Engineer: The target is DNA-directed RNA polymerase subunit beta from Nocardia panacis.

Target sequence: METKADPADTSEARYTHYRNVFGLPATLDFGTGRITVRTSPSLGAVVMPADLGEWVRAHLTRASGGCPPIMCDPVSGRWTALVCPDTGRPDRDLYRKLGRLGVALIGVGLDVDLPTPALAGVEHRGWVVEPCEDAALPPWVVVSAAIGACVVRMALDA

Starting binder: SVSKAVKKLIDKILAASGPDAGDRLLKQFRKDPKGVIEYLQKKKDKLSPLQSFAIDVIADNLDLFKAMLDSGSDKVDSLLDKLPN

The two are predicted to dock like this:
């Protein structure tokens, strides 16, 4: 019964865990305690509405490649999945269609907030699907295919 | 069943009020799936973003959808699990 045994849940401890256990290139802002990861050619982020996100999570959980890390933003209610971007030419038509669904890929060189310990009176992002130790991020093409399958399923079930 | 789900989608897309519209187009889908999909794609002004995206996915996987309809598959999940990743 050691409620004080959890003083180890700090932004610094989570930052270290993200980097050393999950292999995420996280940065800690010591002044605020915020933890971010910057998008790059090897790390991307996809933002989507929560209802679509839940369908995608369920679909990818059944898939052999597994589900990406997914976090929720309590203010917007939108979900963000971490992916490995493709290196190919952007498919502008696909991105336009995804945008109409509320799906957005975060551009390269932008910061994405990662969940931090709760601060008094401050709402934080939370994990819907936690990162896995030593797990590679799923390719964007896998996640975009999952979105397509889920959109068809939602349309057929409605 | 997959047949009932597809009929329901067609009815919603066409804003059809009669029970026969979905059945007629589903019957045509079995005979000419490409033609029916092209017709529905021309109705983009009447489609929600979800419906429009779904029709495009079906168009890209038409042989699979036709095969699943012809097989009498009971479950949409079986169909969706066979879409390429």
């Amino acid at each position: 019964m050691e409620t004080k045994a959890d003083p180890a849940d700090t932004s610094e401890a989570r930052y270290t865990h993200y980097r050393n256990v999950f292999g995420l290139p996280a940065t800690l802002d010591f002044g605020t305690g915020r933890i971010t990861v910057r998008t790059s050619p090897s790390l991307g982020a996809v933002v989507m509405p929560a209802d679509l996100g839940e369908w995608v999570r369920a679909h990818l959980t059944r898939a052999s490649g597994g589900c990406p890390p997914i976090m929720c933003d309590p203010v917007s209610g939108r979900w963000t999945a971490l992916v490995c971007p493709d290196t190919g030419r952007p498919d502008r038509d696909l991105y336009r269609k995804l945008g109409r669904l509320g799906v957005a890929l975060i551009g390269v060189g932008l910061d994405v907030d990662l969940p931090t310990p709760a601060l008094a009176g401050v709402e934080h992002r939370g994990w819907v699907v936690e990162p896995c130790e030593d797990a590679a991020l799923p390719p964007w093409v896998v996640v975009s295919a999952a979105i397509g399958a889920c959109v068809v399923r939602m349309a057929l079930d409605a | 069943s997959v047949s009932k789900a597809v009929k329901k989608l067609i009815d919603k897309i066409l804003a059809a009020s009669g029970p026969d519209a979905g059945d007629r187009l589903l019957k045509q889908f079995r005979k000419d799936p490409k033609g029916v999909i092209e017709y529905l794609q021309k109705k983009k002004d009447k489609l929600s973003p979800l419906q429009s995206f779904a029709i495009d996915v079906i168009a890209d996987n038409l042989d699979l959808f036709k095969a699943m309809l012809d097989s009498g598959s009971d479950k949409v999940d079986s169909l969706l699990d066979k879409l390429p990743n």

Analyst: All structures and outcomes here are computed predictions, with no experimental check.

Engineer: What does D77R do to the starting binder?

Analyst: Predicted affinity decreases. The binder's Asp77, in helix 5, forms a salt bridge with the target's Arg153. Arginine would put two positive charges together, a likely penalty, though this design has no reliable pose to show it.

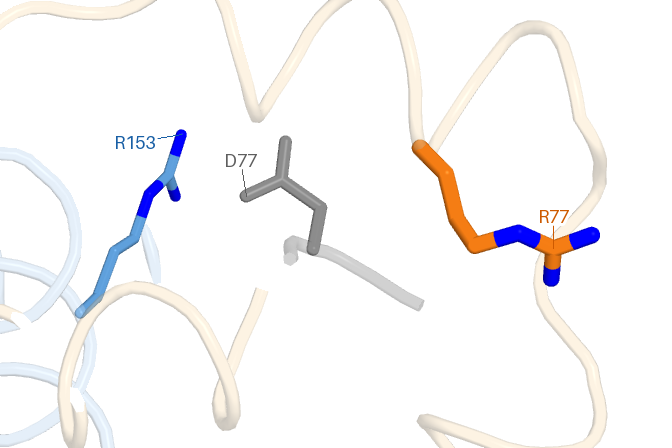
D77R overlaid on the earlier pose near target Arg153, with the old side chain gray, the new one orange and target residues blue. Here and below, any dashes link polar atoms that lie close in one sampled model; the text goes by what most predictions agree on, which may be fewer bonds.

Engineer: What about F53K, in helix 4?

Analyst: It is inferior to the start by the score. The binder's Phe53 lies against the target's Leu94, Lys97, Leu98, Leu101 and Val151. Lysine's placement is uncertain, but a positive charge probably suits neither that greasy patch nor Lys97.

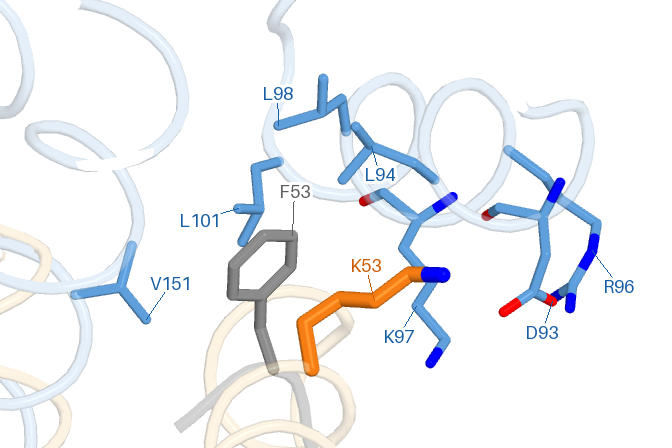
F53K overlaid on the earlier pose, among target Leu94, Lys97, Leu98, Leu101 and Val151.

Engineer: And L50E, in the same helix?

Analyst: Predicted affinity decreases. The binder's Leu50 touches the target's Val151, Met154 and Ala155. No dependable pose emerges for glutamate, whose charge would presumably be costly to bury there.

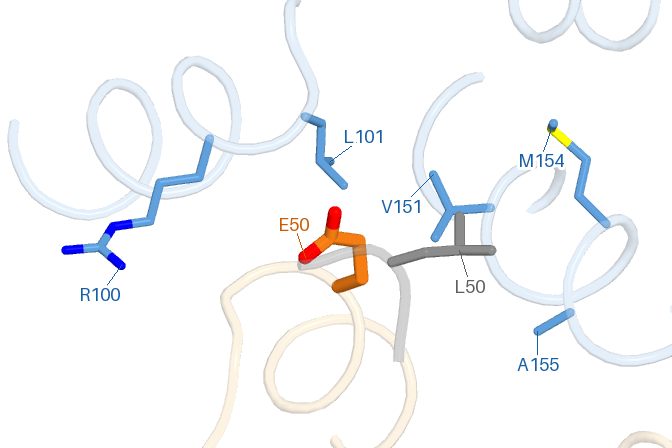
L50E with target Val151, Met154 and Ala155.

Engineer: How does P49Q/V57S/L80Y fare?

Analyst: By the score, it is inferior. Originally, binder Pro49 meets target Arg100, binder Val57 meets target Gly148 and Val152, and binder Leu80 meets target Val152 and Arg153. The new contacts are unclear, and no single swap can take the blame.

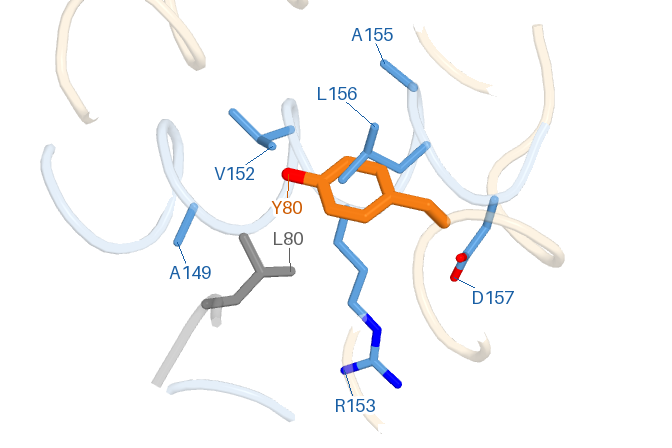
L80Y overlaid on the earlier pose, near target Val152 and Arg153.

Engineer: What happens with V6Q, in helix 1?

Analyst: Predicted affinity decreases. The binder's Val6 only grazes the target's Leu156, and the new design cannot be placed reliably, so the contacts don't explain the loss.

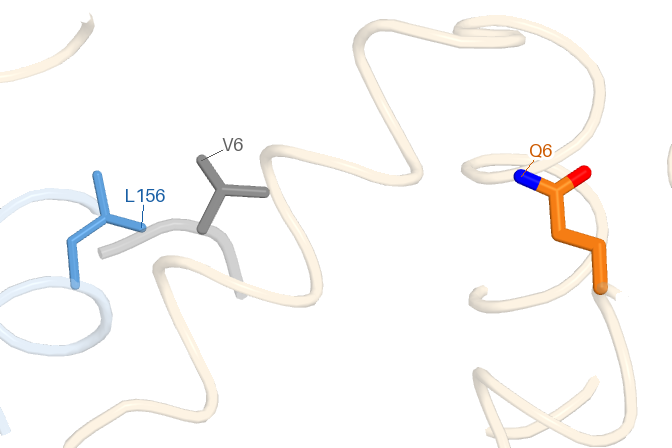
V6Q overlaid on the earlier pose, near target Leu156.

Engineer: And D77E?

Analyst: It is inferior by the score, so the start remains the running best. Glutamate keeps the charge that pairs with the target's Arg153, yet the pose becomes uncertain. Its extra carbon may upset the salt bridge's geometry.

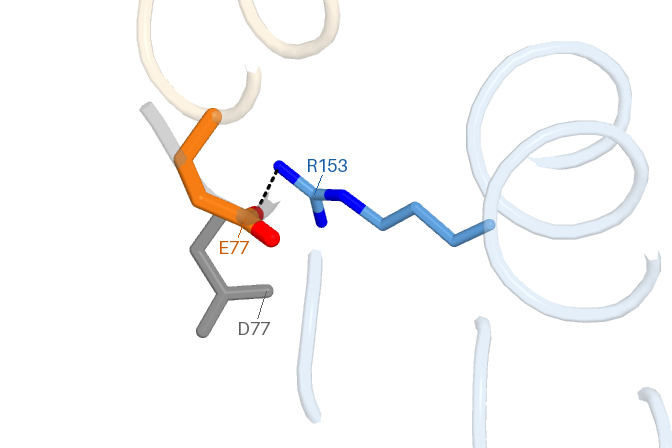
D77E with target Arg153.

Engineer: What comes of F53M/M68A/P84S?

Analyst: Predicted affinity increases greatly, making this the running best. The binder's Met53 keeps the target's Leu98, Leu101 and Val151 but gives up Leu94 and Lys97. Binder position 68 has no consistent target contact before or after. In a binder loop, Pro84 only brushes the target's Ala145, whereas Ser84 rests against it and the target's His59, hydrogen bonding to the histidine. That bond or methionine's flexibility could help, but the swaps' effects cannot be separated.

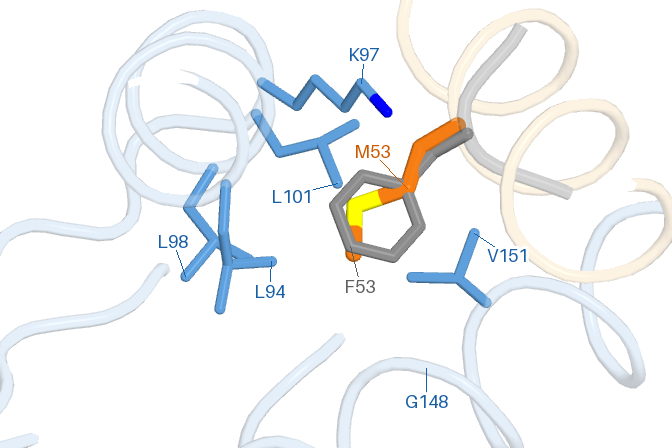
F53M with target Leu94, Lys97, Leu98, Leu101 and Val151.

Engineer: With those carried forward, what does Q51M do?

Analyst: This design is superior by the score and becomes the running best. The binder's Gln51, in helix 4, has no lasting target contact, while methionine reaches the target's Ala155, plausibly extending the hydrophobic interface. Elsewhere, binder Lys8 gains a hydrogen bond to the backbone of target Leu156, and binder Asp77's backbone gains one to target Arg153. Some packing disappears, including binder Ala54 against target Val151.

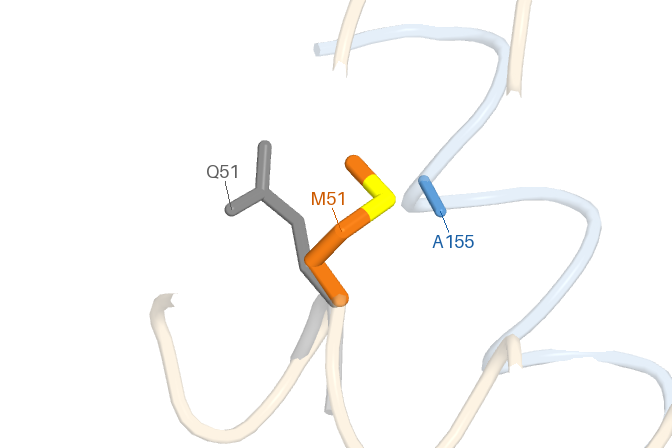
Q51M with target Ala155.

Engineer: How does L50R compare?

Analyst: Predicted affinity decreases. The binder's Leu50 here touches the target's Leu101, Val151, Met154 and Ala155. Arginine retains only Leu101 and adds a salt bridge to the target's Asp51, while binder Met53 loses target Leu98. The bridge apparently cannot repay the lost hydrophobic packing.

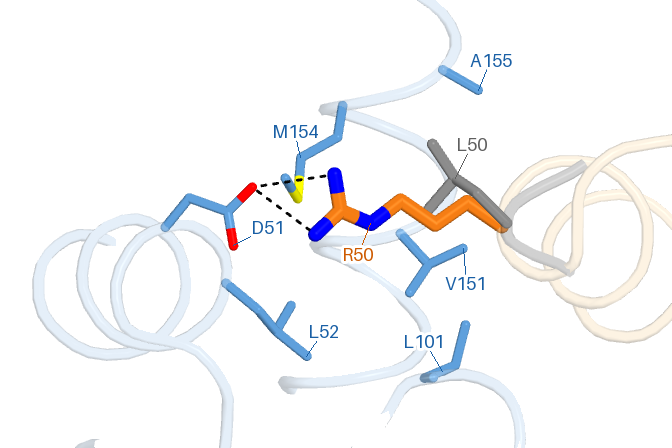
L50R with target Asp51, Leu101, Val151, Met154 and Ala155.

Engineer: What about L80A, in helix 5?

Analyst: It is far inferior by the score. Alanine still touches the target's Arg153 but no longer reaches Val152. The binder's Lys8 and Leu9 also lose the target's Leu156 and Ala155, respectively. The short side chain probably leaves a gap, even though binder Leu83 now meets target Val152.

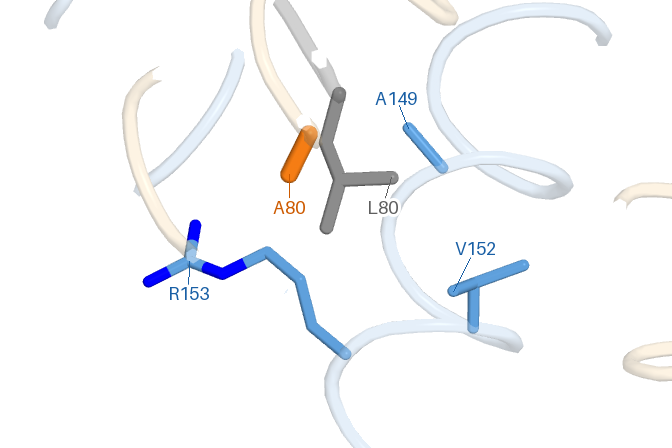
L80A with target Ala149, Val152 and Arg153.

Engineer: And D56N, in helix 4?

Analyst: Predicted affinity decreases. Asparagine stays against the target's Lys97 but loses aspartate's salt bridge to it. Since the two side chains are similar in size, the charge is probably what counts.

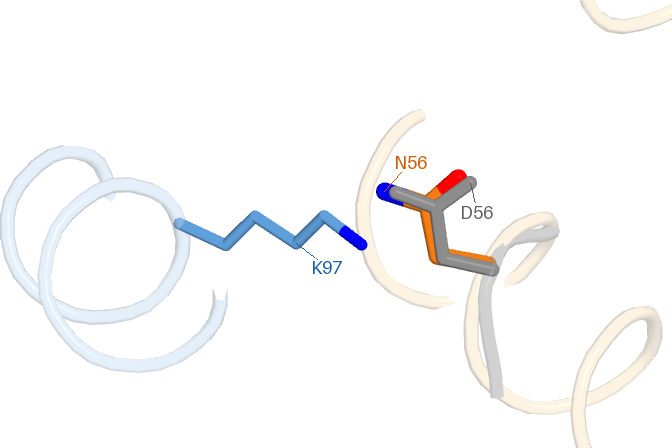
D56N with target Lys97.

Engineer: What does L80Y do by itself?

Analyst: Predicted affinity decreases sharply. Tyrosine keeps the target's Arg153 but trades Val152 for Leu156. The binder's Asp77 loses its backbone hydrogen bond, and its Lys8 and Leu9 lose packing. Both a smaller and a larger residue miss target Val152, suggesting that leucine's shape matters.

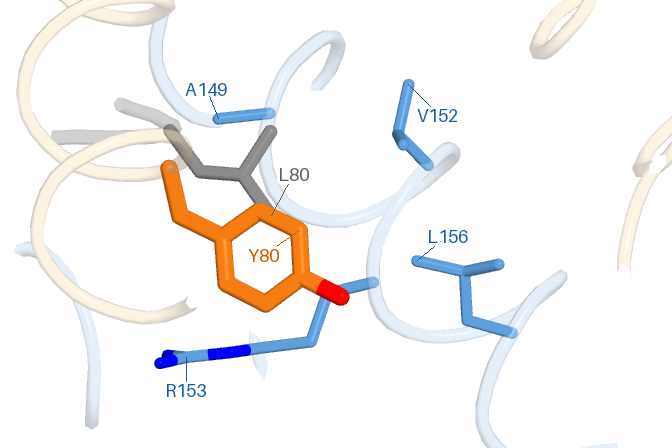
L80Y with target Val152, Arg153 and Leu156.

Engineer: How about P49Y, in helix 4?

Analyst: The design is inferior by the score. Proline touches only the target's Arg100, while tyrosine adds its Lys97 and Leu101 and hydrogen bonds to the Lys97 backbone. However, binder Met53 loses target Leu98. The bulky ring may disturb neighbouring packing, so extra contacts need not help.

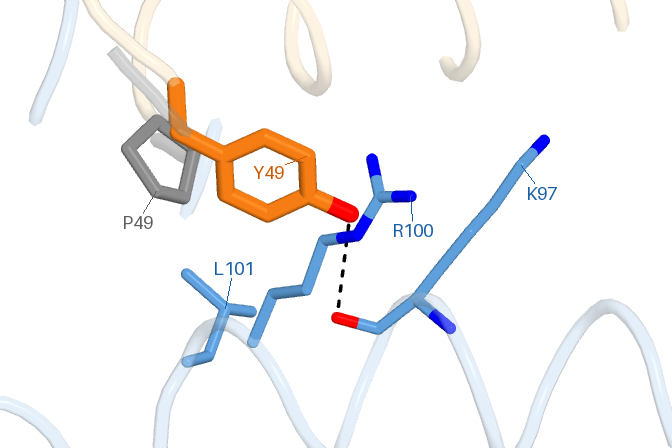
P49Y with target Lys97, Arg100 and Leu101.

Engineer: What is the result of K12A/D56F/D77E?

Analyst: Predicted affinity decreases greatly, and no trustworthy pose remains. The swaps remove the side chain that hydrogen bonds to target Ala158's backbone, remove the charge facing target Lys97, and lengthen the acid facing target Arg153. Any of these could contribute.

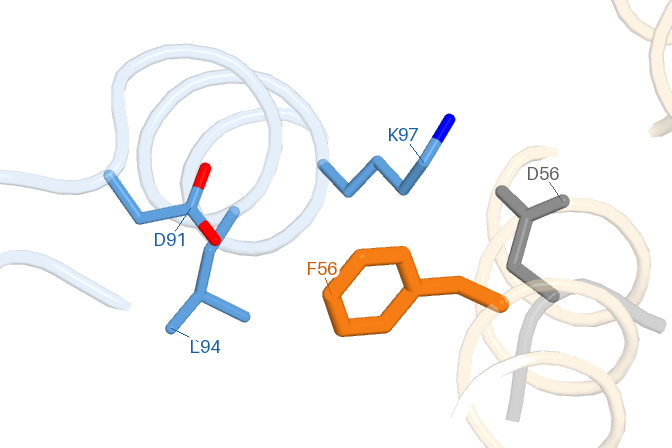
D56F with target Asp91, Leu94 and Lys97.

Engineer: And A54R?

Analyst: By the score, it is far inferior. The binder's Ala54, in helix 4, sits against the target's Val152. Arginine's position is uncertain, but a long, charged side chain probably cannot fit this close, nonpolar contact.

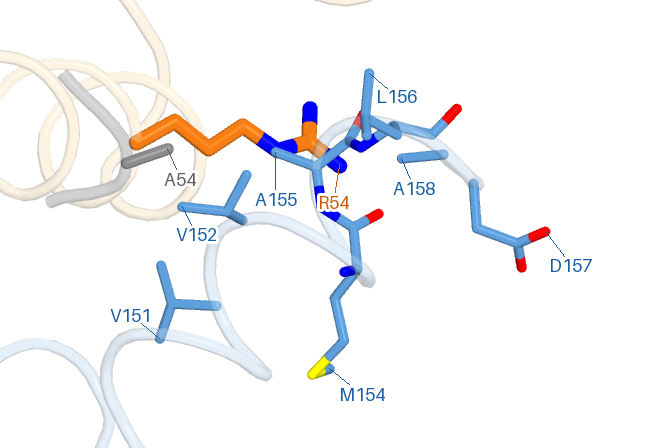
A54R overlaid on the earlier pose, near target Val151, Val152 and Ala155.

Engineer: What does K12Y do, in helix 1?

Analyst: Predicted affinity decreases steeply. The binder's Lys12 hydrogen bonds to the backbone of target Ala158, whereas tyrosine finds no stable partner, and binder Lys8 loses its packing against target Leu156. Lysine's flexible reach and positive tip may suit the backbone oxygens at this end of the target chain.

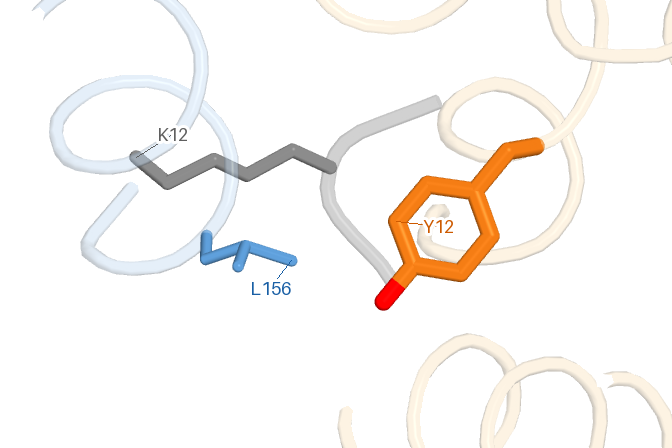
K12Y near target Leu156, with the old binder overlaid on the new pose.

Engineer: And S78E, in helix 5?

Analyst: It is superior by the score and becomes the running best. Neither serine nor glutamate makes consistent contact with the target, so direct contacts don't explain the gain.

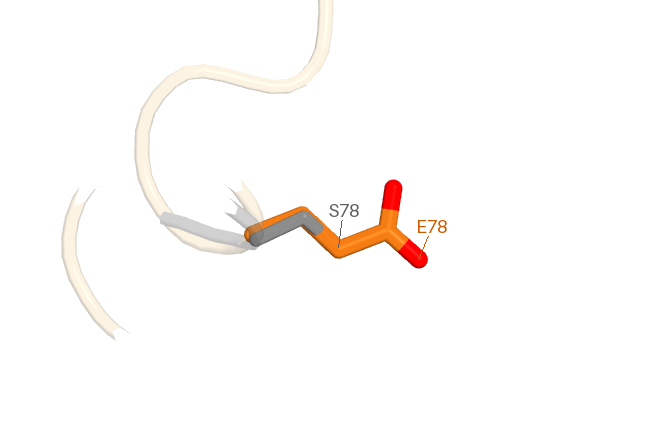
S78E, with no target residue close enough to draw.

Engineer: Which design is best overall?

Analyst: The one carrying Q51M/F53M/M68A/S78E/P84S, whose predicted affinity is far above the start's and whose modelled interface is confident.

Its sequence: SVSKAVKKLIDKILAASGPDAGDRLLKQFRKDPKGVIEYLQKKKDKLSPLMSMAIDVIADNLDLFKAALDSGSDKVDELLDKLSN

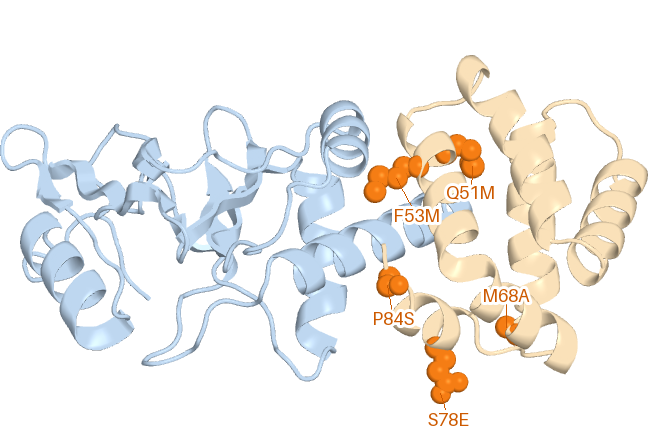
The final complex, with the target pale blue, the binder pale orange and side chains that differ from the start as orange spheres.

Engineer: What does this target want from a binder?

Analyst: The predictions favor a nonpolar face on binder helix 4, where Leu50, Met51, Met53, Ala54 and Val57 cover the target's Leu98, Leu101, Gly148, Val151, Val152, Met154 and Ala155. Binder Leu80 adds a fitted contact with target Val152, and binder Ala5 and Leu9 meet target Leu156.

Around that core, they favor acids facing the target's basic residues: binder Asp56 for Lys97, Asp77 for Arg153, and Asp81 for Arg62 and Arg153. Lysines at binder positions 8 and 12 hydrogen bond to the backbone at the target's end.

On the binder, the predictions argue against charge at 50, lysine at 53, arginine at 54, glutamine at 6, tyrosine at 12 or 49, and alanine or tyrosine at 80. They favor keeping the negative charge at 56, and aspartate over even glutamate at 77.